# Reading a minibinder's interface with a clathrin heavy chain 1-like protein

The target, clathrin heavy chain 1-like from Mesangiospermae (possibly a single domain of it), has this sequence: MEAKLPDARPLINVCDRFGFVPDLTHYLYTNNMLRYIEGYVQKVNPGNAPLVVGQLLDDECPEDFIKGLILSVRSLLPVEPLVDECEKRNRLRLLTQFLEHLVSEGSQDVYVHNALGKIIIDSNNNPEHFLTTNPYYDSRVVGKYCEKRDPTLAVVAYRRGQCDDELINVTNKNSLFKLQARLQEWFQ

The starting design is a 63-residue minibinder: MDDEDEEDLKDFDKLLEVLKKSISKDDDDDDDSDTAFLRKIKGAAEEWAAELQEIIERRRRRR

Predicted complex (target, then binder):
């Protein structure tokens, strides 16, 4: 039976100073101290919000709480680490509304547009339209993401970004696979 | 700044007192992750409090 502190602020300050952010988050969440998680992210260290989100995902925290937390920090939230924490857990779609909001406010941040591209590709939600009309994503990053999912989408991204070496490589791999399959059919 | 260091030291003393009571009273050889976490926090708080105490004493000697 663990003691609950009457004031979690000193605990939070120690954890923040020593970098015990996932452990702090787990402790606060499992002890139903959600208010302190919000306070930490909003007032003490918004830059650690991605680590907090990652631990909440590991703890199977309801998505509505996590989305509210992300929106409360908004522009202070470091996008690239947040995307990384969600992507490595296969939860990138969680960020859809947040990323769309940033774009609606005029964000040209490459990490925002890369993440939206990945979401659109994964959901098969008109990905060619996104790849041909959006000038802000990194064609090498998104093109490489496409290669293992749909090589024809990788061609679209690499052409858009004038990634000639990558374009040649992906078309050669696909030409060789098609030729190889035809040859095997022939020699049966 | 000086006021913040002294307030932090008081907060750490309160934290350490609560943790000392909680860990000592619940001291079984349990593998409870919360207990292990609180012991880690106690050690870190002791380390930080010692640093703050030295900073405060060094400022007093300079003056």
């Amino acid at each position: 039976m663990e003691a609950k502190l009457p004031d979690a602020r000193p605990l939070i300050n120690v954890c923040d100073r020593f970098g015990f952010v996932p452990d702090l988050t787990h402790y606060l969440y499992t002890n139903n101290m959600l208010r302190y998680i919000e306070g930490y992210v909003q007032k003490v260290n918004p830059g650690n919000a991605p680590l907090v989100v990652g631990q909440l995902l590991d703890d199977e925290c309801p998505e509505d709480f996590i989305k509210g937390l992300i929106l409360s920090v908004r522009s202070l939230l470091p996008v690239e680490p947040l995307v990384d924490e969600c992507e490595k857990r296969n939860r990138l779609r969680l960020l859809t509304q947040f990323l769309e909001h940033l774009v609606s406010e005029g964000s040209q941040d490459v990490y925002v547009h890369n993440a939206l591209g990945k979401i659109i590709i994964d959901s098969n939600n008109n990905p060619e339209h996104f790849l041909t009309t959006n000038p802000y994503y990194d064609s090498r990053v998104v093109g490489k993401y496409c290669e293992k999912r749909d090589p024809t989408l990788a061609v679209v991204a690499y052409r858009r970004g004038q990634c000639d070496d990558e374009l040649i490589n992906v078309t050669n791999k696909n030409s060789l696979f098609k030729l190889q399959a035809r040859l095997q059919e022939w020699f049966q | 700044m000086d006021d913040e260091d002294e307030e932090d030291l008081k907060d750490f003393d309160k934290l350490l007192e609560v943790l000392k009571k909680s860990i000592s009273k619940d001291d079984d050889d349990d593998d409870d992750s919360d207990t292990a976490f609180l012991r880690k926090i106690k050690g870190a708080a002791e380390e930080w409090a010692a640093e703050l105490q030295e900073i405060i004493e060094r400022r007093r000697r300079r003056r």

The target site is largely helical. It offers nonpolar side chains (Pro10, Leu11, Val14, Cys15, Phe18 and Leu24), the aromatic Tyr27, and polar or charged groups (Asn13, Arg17, Asp23, Thr30 and Asn31). Leu5 and Phe20 join in from loops. The binder meets this surface with two helices and the loop between them, and every mutation below is in the binder.

All structures and effects on binding described here come from computation, not from experiment.

## 1. Asp26Lys + Asp34Tyr

This mutant scores far above the starting design and becomes the running best. In the binder's loop, Tyr34 still packs against target Tyr27 but gives up the aspartate's hydrogen bond to target Asn31. Lys26 makes no lasting contact, while neighbouring Lys25 gains a salt bridge to target Glu2. An aromatic partner may suit Tyr27, and the very acidic loop may benefit from less negative charge, but the two effects cannot be separated.

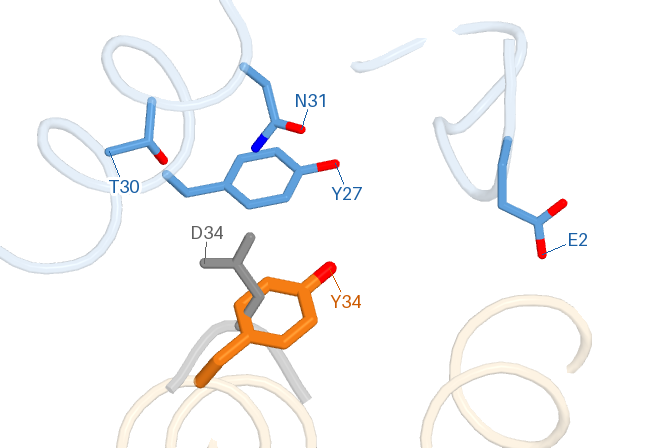
Asp34Tyr near target Glu2, Tyr27, Thr30 and Asn31, with the old side chain in gray, the new one in orange and target residues in blue. Here and below, any dashes link polar atoms that lie close in one sampled model; some don't hold up in repeat predictions, and the text doesn't count them.

## 2. Val18Leu + Ile41His + Trp48Phe

Computed binding drops sharply, and the mutant has no reliable placement on the target. In the running best, binder Val18 touches target Leu5, Ile41 sits on target Leu11 and Cys15, and Trp48 spans target Asn13, Val14, Arg17 and Phe18. A polar histidine on a greasy patch and a smaller ring at 48 are both plausible causes.

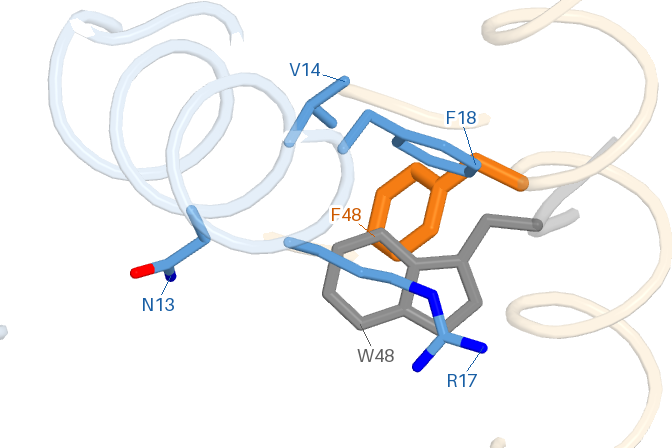
Trp48Phe beside target Asn13, Val14, Arg17 and Phe18.

## 3. Leu38Tyr + Trp48Tyr

The pair ranks far below the running best, with no dependable pose. Binder Leu38 has no stable target contact to lose, whereas Trp48 has a broad footprint. Suspicion therefore falls on replacing its large indole with a smaller phenol.

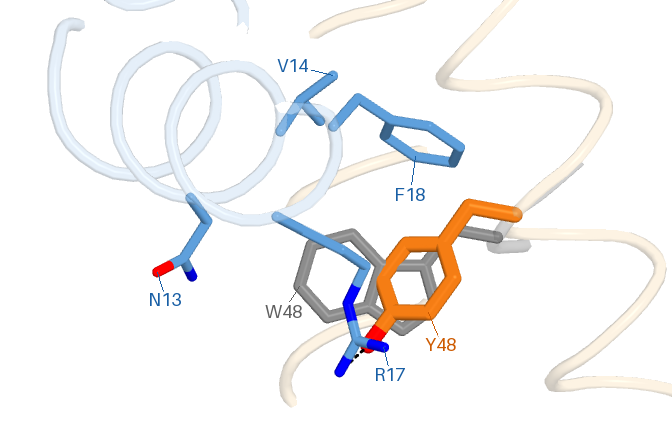
Trp48Tyr with target Asn13, Val14, Arg17 and Phe18.

## 4. Asp5Glu + Trp48Tyr

Predicted binding falls steeply, and the docking is again uncertain. Asp5Glu is a conservative change at a first-helix position with no persistent target contact, which makes the loss of Trp48 the likelier cause.

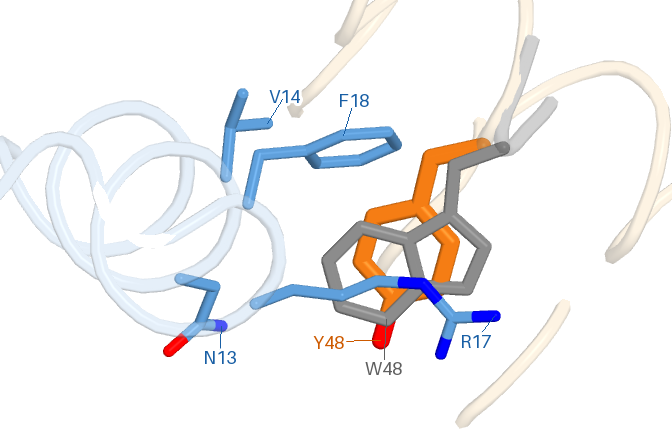
Target Asn13, Val14, Arg17 and Phe18 around Trp48Tyr.

## 5. Lys25His + Glu47Gly

This mutant scores well below the running best. Binder His25 loses the salt bridge to target Glu2, and Gly47 has no side chain to lay against target Phe18. Glycine may also loosen the binder's second helix.

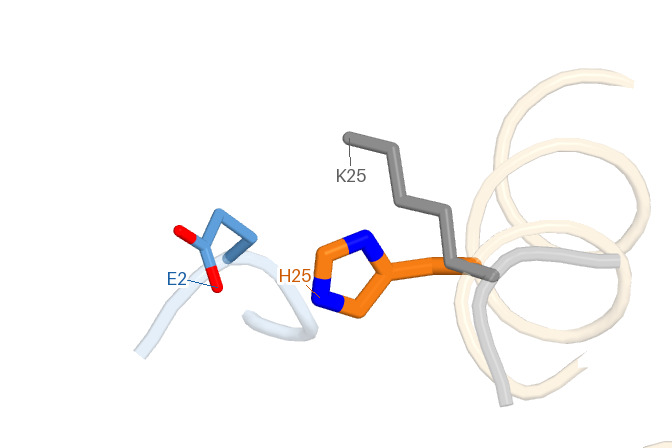
Lys25His and target Glu2.

## 6. Lys40Thr + Ala44Gly

Computed binding goes down a long way, and no trustworthy pose emerges. Binder Lys40 normally rests on target Phe20 and pairs its charge with target Asp23, while Ala44 sets its methyl against target Phe18 and Phe20. Threonine has neither lysine's reach nor its charge, and glycine lacks the methyl, so either could be responsible.

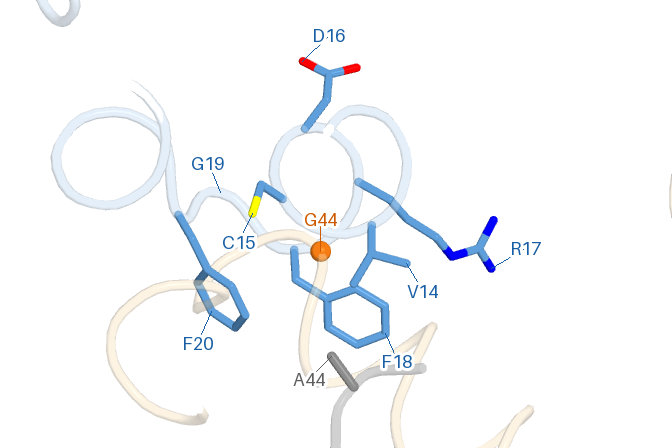
Ala44Gly, laid onto the earlier design's pose, beside target residues Val14 through Phe20.

## 7. Leu38Tyr + Glu47Ile + Gln53Arg

The triple mutant ranks higher and takes over as the running best. In the binder's second helix, Tyr38 reaches target Tyr27, and Ile47 keeps the contact with target Phe18 using a wholly nonpolar side chain. Arg53, like the glutamine it replaces, makes no regular contact. Better packing on the two rings may explain the gain, though no mutation is isolated. Binder Lys25 loses its salt bridge to target Glu2, so that link appears dispensable.

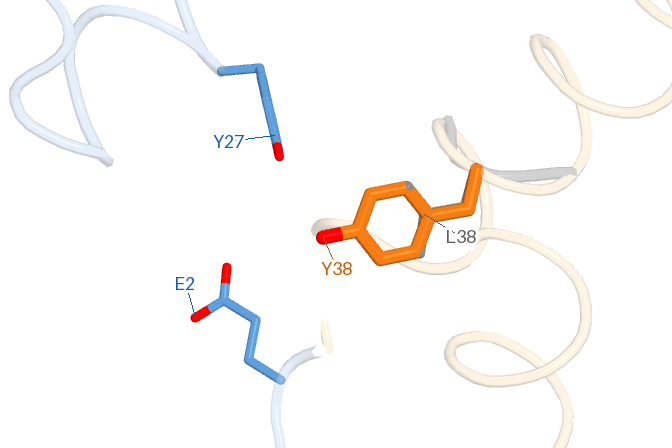
Leu38Tyr with target Glu2 and Tyr27.

## 8. Glu6Ile + Trp48Tyr + Glu54Ala

This combination scores far lower and cannot be placed with confidence. Neither binder glutamate holds a target contact in the running best, so the evidence again points toward position 48.

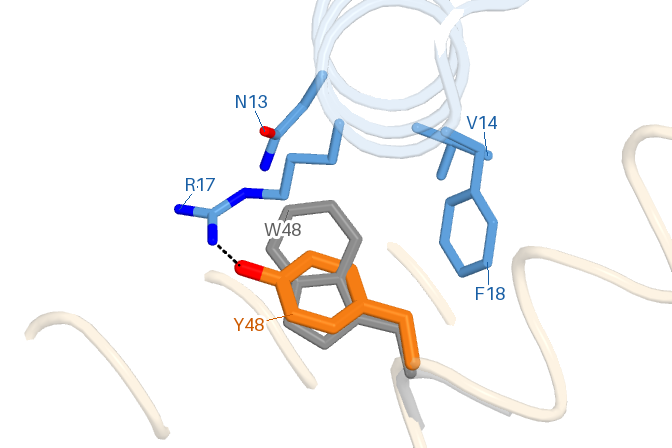
Trp48Tyr near target Asn13, Val14, Arg17 and Phe18.

## 9. Ile41Val + Trp48Tyr

Computed binding goes down. Binder Tyr48 packs against target Asn13, Val14 and Arg17 but misses Phe18, while Val41 keeps target Leu11 and lets go of Cys15. New contacts from binder Phe12 to target Asn13 and binder Phe37 to target Leu11 apparently do not compensate.

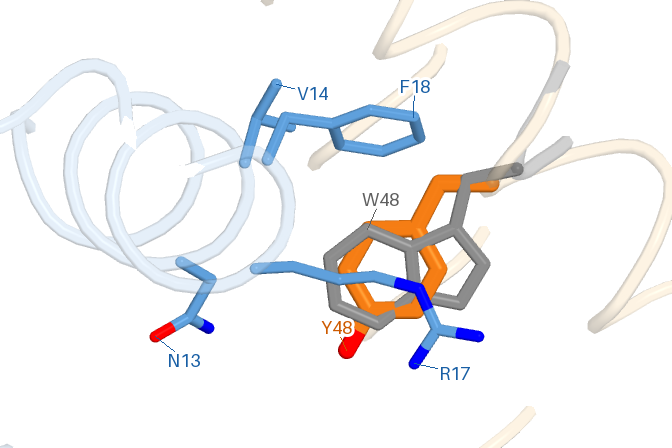
Trp48Tyr against target Asn13, Val14, Arg17 and Phe18.

## 10. Asp32Asn + Trp48Tyr

The mutant lands far below the running best. This time binder Tyr48 hydrogen-bonds to target Arg17 and packs on it and Phe18, but leaves Asn13 and Val14. Loop position 32 makes no sustained contact in either form. Together with the previous mutant, this suggests that tyrosine can cover either end of tryptophan's patch but not all of it.

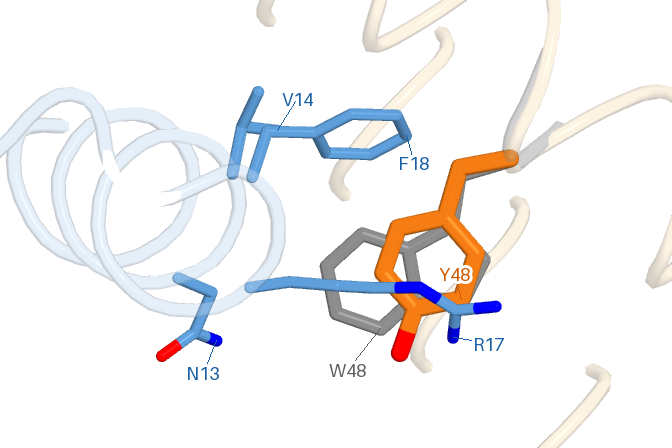
Trp48Tyr alongside target Asn13, Val14, Arg17 and Phe18.

## 11. Ala44Ile + Ala45Leu

Predicted binding falls heavily, leaving no convincing pose. Binder Ala44 lies against target Phe18 and Phe20, and Ala45 just grazes target Val14. Larger branched side chains may hold the second helix away from the surface.

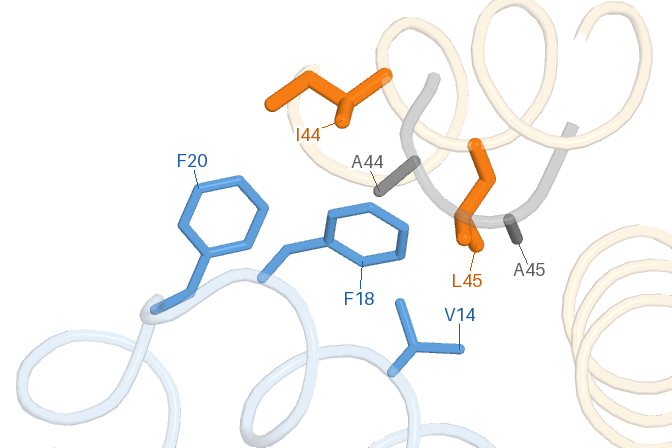
Ala44Ile + Ala45Leu facing target Val14, Phe18 and Phe20.

## 12. Leu15Phe + Tyr34His

This pair ranks lower. Binder Phe15 meets the same target residues as leucine (Leu5, Pro10 and Leu11), but binder Asp11 comes off Pro10. In the current running best, Tyr34 both packs on target Tyr27 and hydrogen-bonds to Thr30 and Asn31. The shorter His34 only brushes the latter two, a plausible source of the decline.

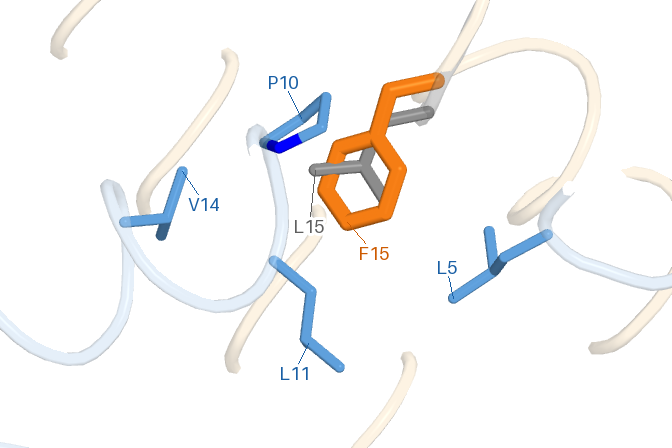
Leu15Phe among target Leu5, Pro10, Leu11 and Val14.

## 13. Tyr34Asn + Glu51Leu

The result is a large fall in computed binding. Binder Asn34 scarcely reaches target Tyr27 and loses tyrosine's hydrogen bonds, while Leu51 cannot keep the salt bridge to target Arg17. Some packing appears elsewhere, but it seems a poor trade for polar anchors at both ends of the site.

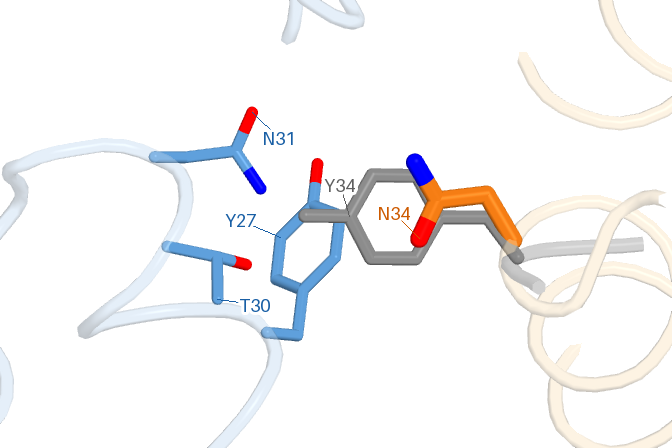
Tyr34Asn with target Tyr27, Thr30 and Asn31.

## 14. Val18Met + Lys25Trp

The mutant scores below the running best. Binder Met18 touches target Leu5 as valine does, and Trp25 finds no lasting partner. Binder Phe37 and Ile41 even gain packing, so the contacts do not explain the drop.

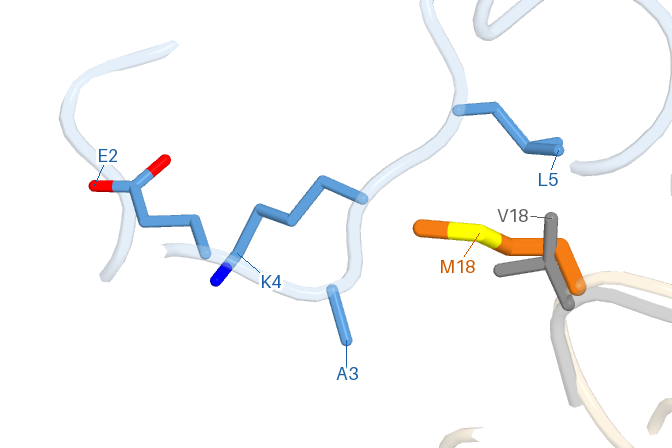
Val18Met near target Glu2, Ala3, Lys4 and Leu5.

## 15. Phe12Thr + Leu15Ala

Computed binding is much weaker, and the binder shifts on the target. Binder Thr12 keeps target Val14 but loses Pro10, and Ala15 keeps target Leu11 but loses Leu5 and Pro10. Despite some new contacts, the disruption extends to the second helix, where binder Tyr38 leaves target Tyr27. The two large nonpolar side chains probably help seat the whole binder.

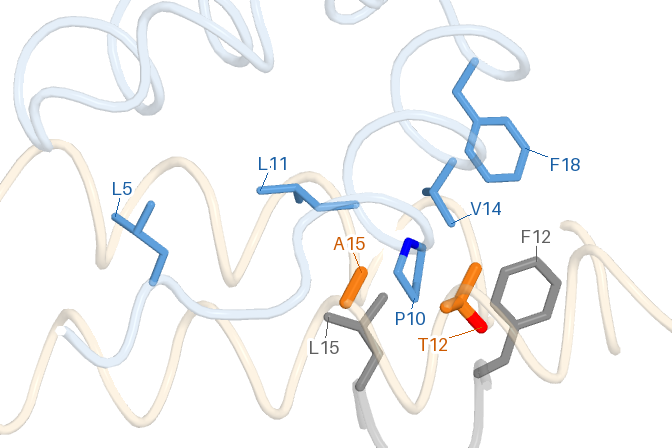
Phe12Thr + Leu15Ala beside target Leu5, Pro10, Leu11, Val14 and Phe18.

## 16. Leu15Phe + Ser22Thr

This mutant ranks beneath the running best. Binder Phe15 again keeps leucine's partners, and Thr22 packs on target Leu5, whereas serine only skims target Ala3. Binder Val18 moves from target Leu5 to Pro6, and binder Asp11 again loses target Pro10. That repeated loss suggests the larger ring nudges the first helix out of its preferred position.

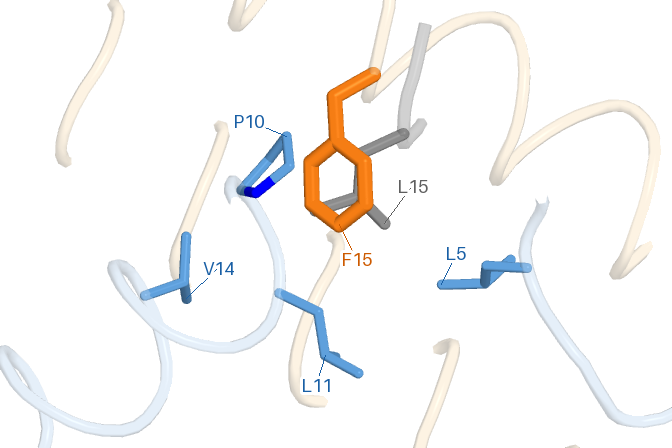
Leu15Phe with target Leu5, Pro10, Leu11 and Val14.

## 17. Asp11Glu + Ala44Trp

Predicted binding declines steeply, with no credible pose. Glutamate modestly lengthens a binder side chain that rests on target Pro10, but tryptophan adds great bulk next to target Phe18 and Phe20. Glycine, isoleucine and tryptophan at 44 all accompany large losses, which suggests an alanine-sized space, though none is tested alone.

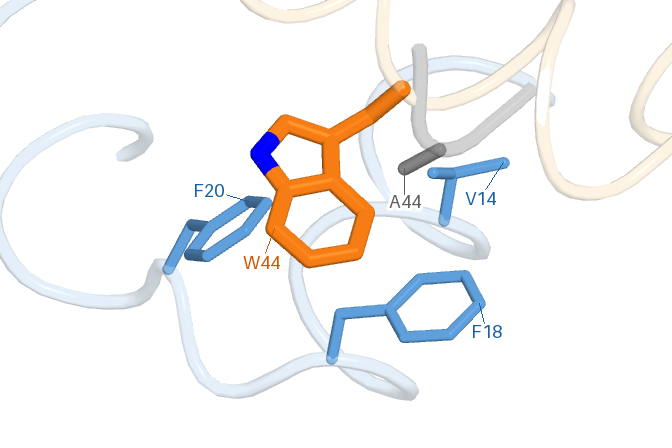
Ala44Trp facing target Val14, Phe18 and Phe20.

## 18. Asp32Asn + Ile41Val

Computed binding goes up, and this mutant becomes the running best. Binder Val41 keeps target Leu11 and releases Cys15, while binder Phe37 gains contact with Leu11, perhaps because valine leaves it more room. Asn32 removes a loop charge without making a stable contact. Their separate contributions are unknown, but each also appears in a lower-ranking mutant with Trp48Tyr, which strengthens the case against that substitution.

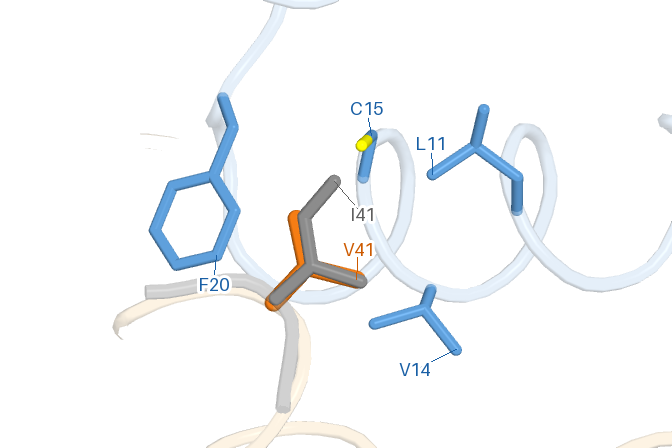
Ile41Val with target Leu11, Val14, Cys15 and Phe20.

## The overall best and what the target wants

The best design carries Asp26Lys + Asp32Asn + Asp34Tyr + Leu38Tyr + Ile41Val + Glu47Ile + Gln53Arg. It ranks far above the start and has a confidently predicted interface.

Its sequence is: MDDEDEEDLKDFDKLLEVLKKSISKKDDDDDNSYTAFYRKVKGAAEIWAAELREIIERRRRRR

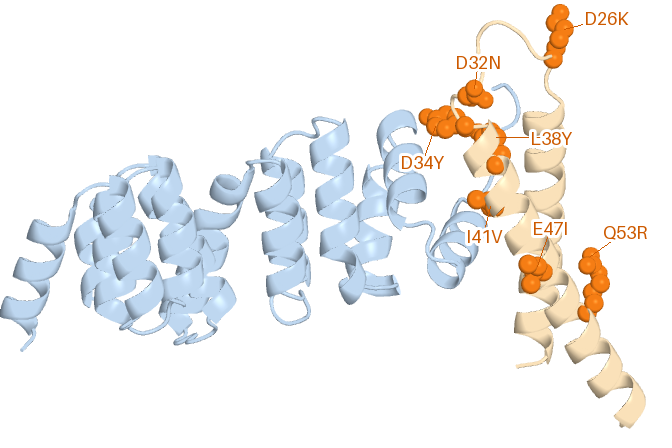
The whole final complex, with the target in pale blue, the binder in pale orange and side chains that differ from the start as orange spheres.

The predictions favor a nonpolar centre with closely matched side-chain sizes. On the binder's second helix, the clearest preference is for Trp48, spanning target Asn13, Val14, Arg17 and Phe18. Ala44 fits against target Phe18 and Phe20, Ile47 adds packing on Phe18, and Val41 shares target Leu11 with the broadly contacting Phe37, which is never varied. On the first helix, Phe12 and Leu15 cover the target's Leu5, Pro10, Leu11 and Val14 patch.

Around that centre, the predictions favor binder Tyr34 and Tyr38 against target Tyr27, with Tyr34 also hydrogen-bonding to Thr30 and Asn31. They also favor keeping complementary charges: binder Lys40 for target Asp23, and binder Glu51 for target Arg17.

Changes to avoid, on this computed evidence, are smaller rings at binder position 48, departures from alanine at 44, glycine at 47, histidine at 41, short polar side chains at 34, shrinking 12 and 15 together, and phenylalanine at 15. Because every mutant combines mutations, these preferences are inferences, firmest where the same pattern recurs with different partners.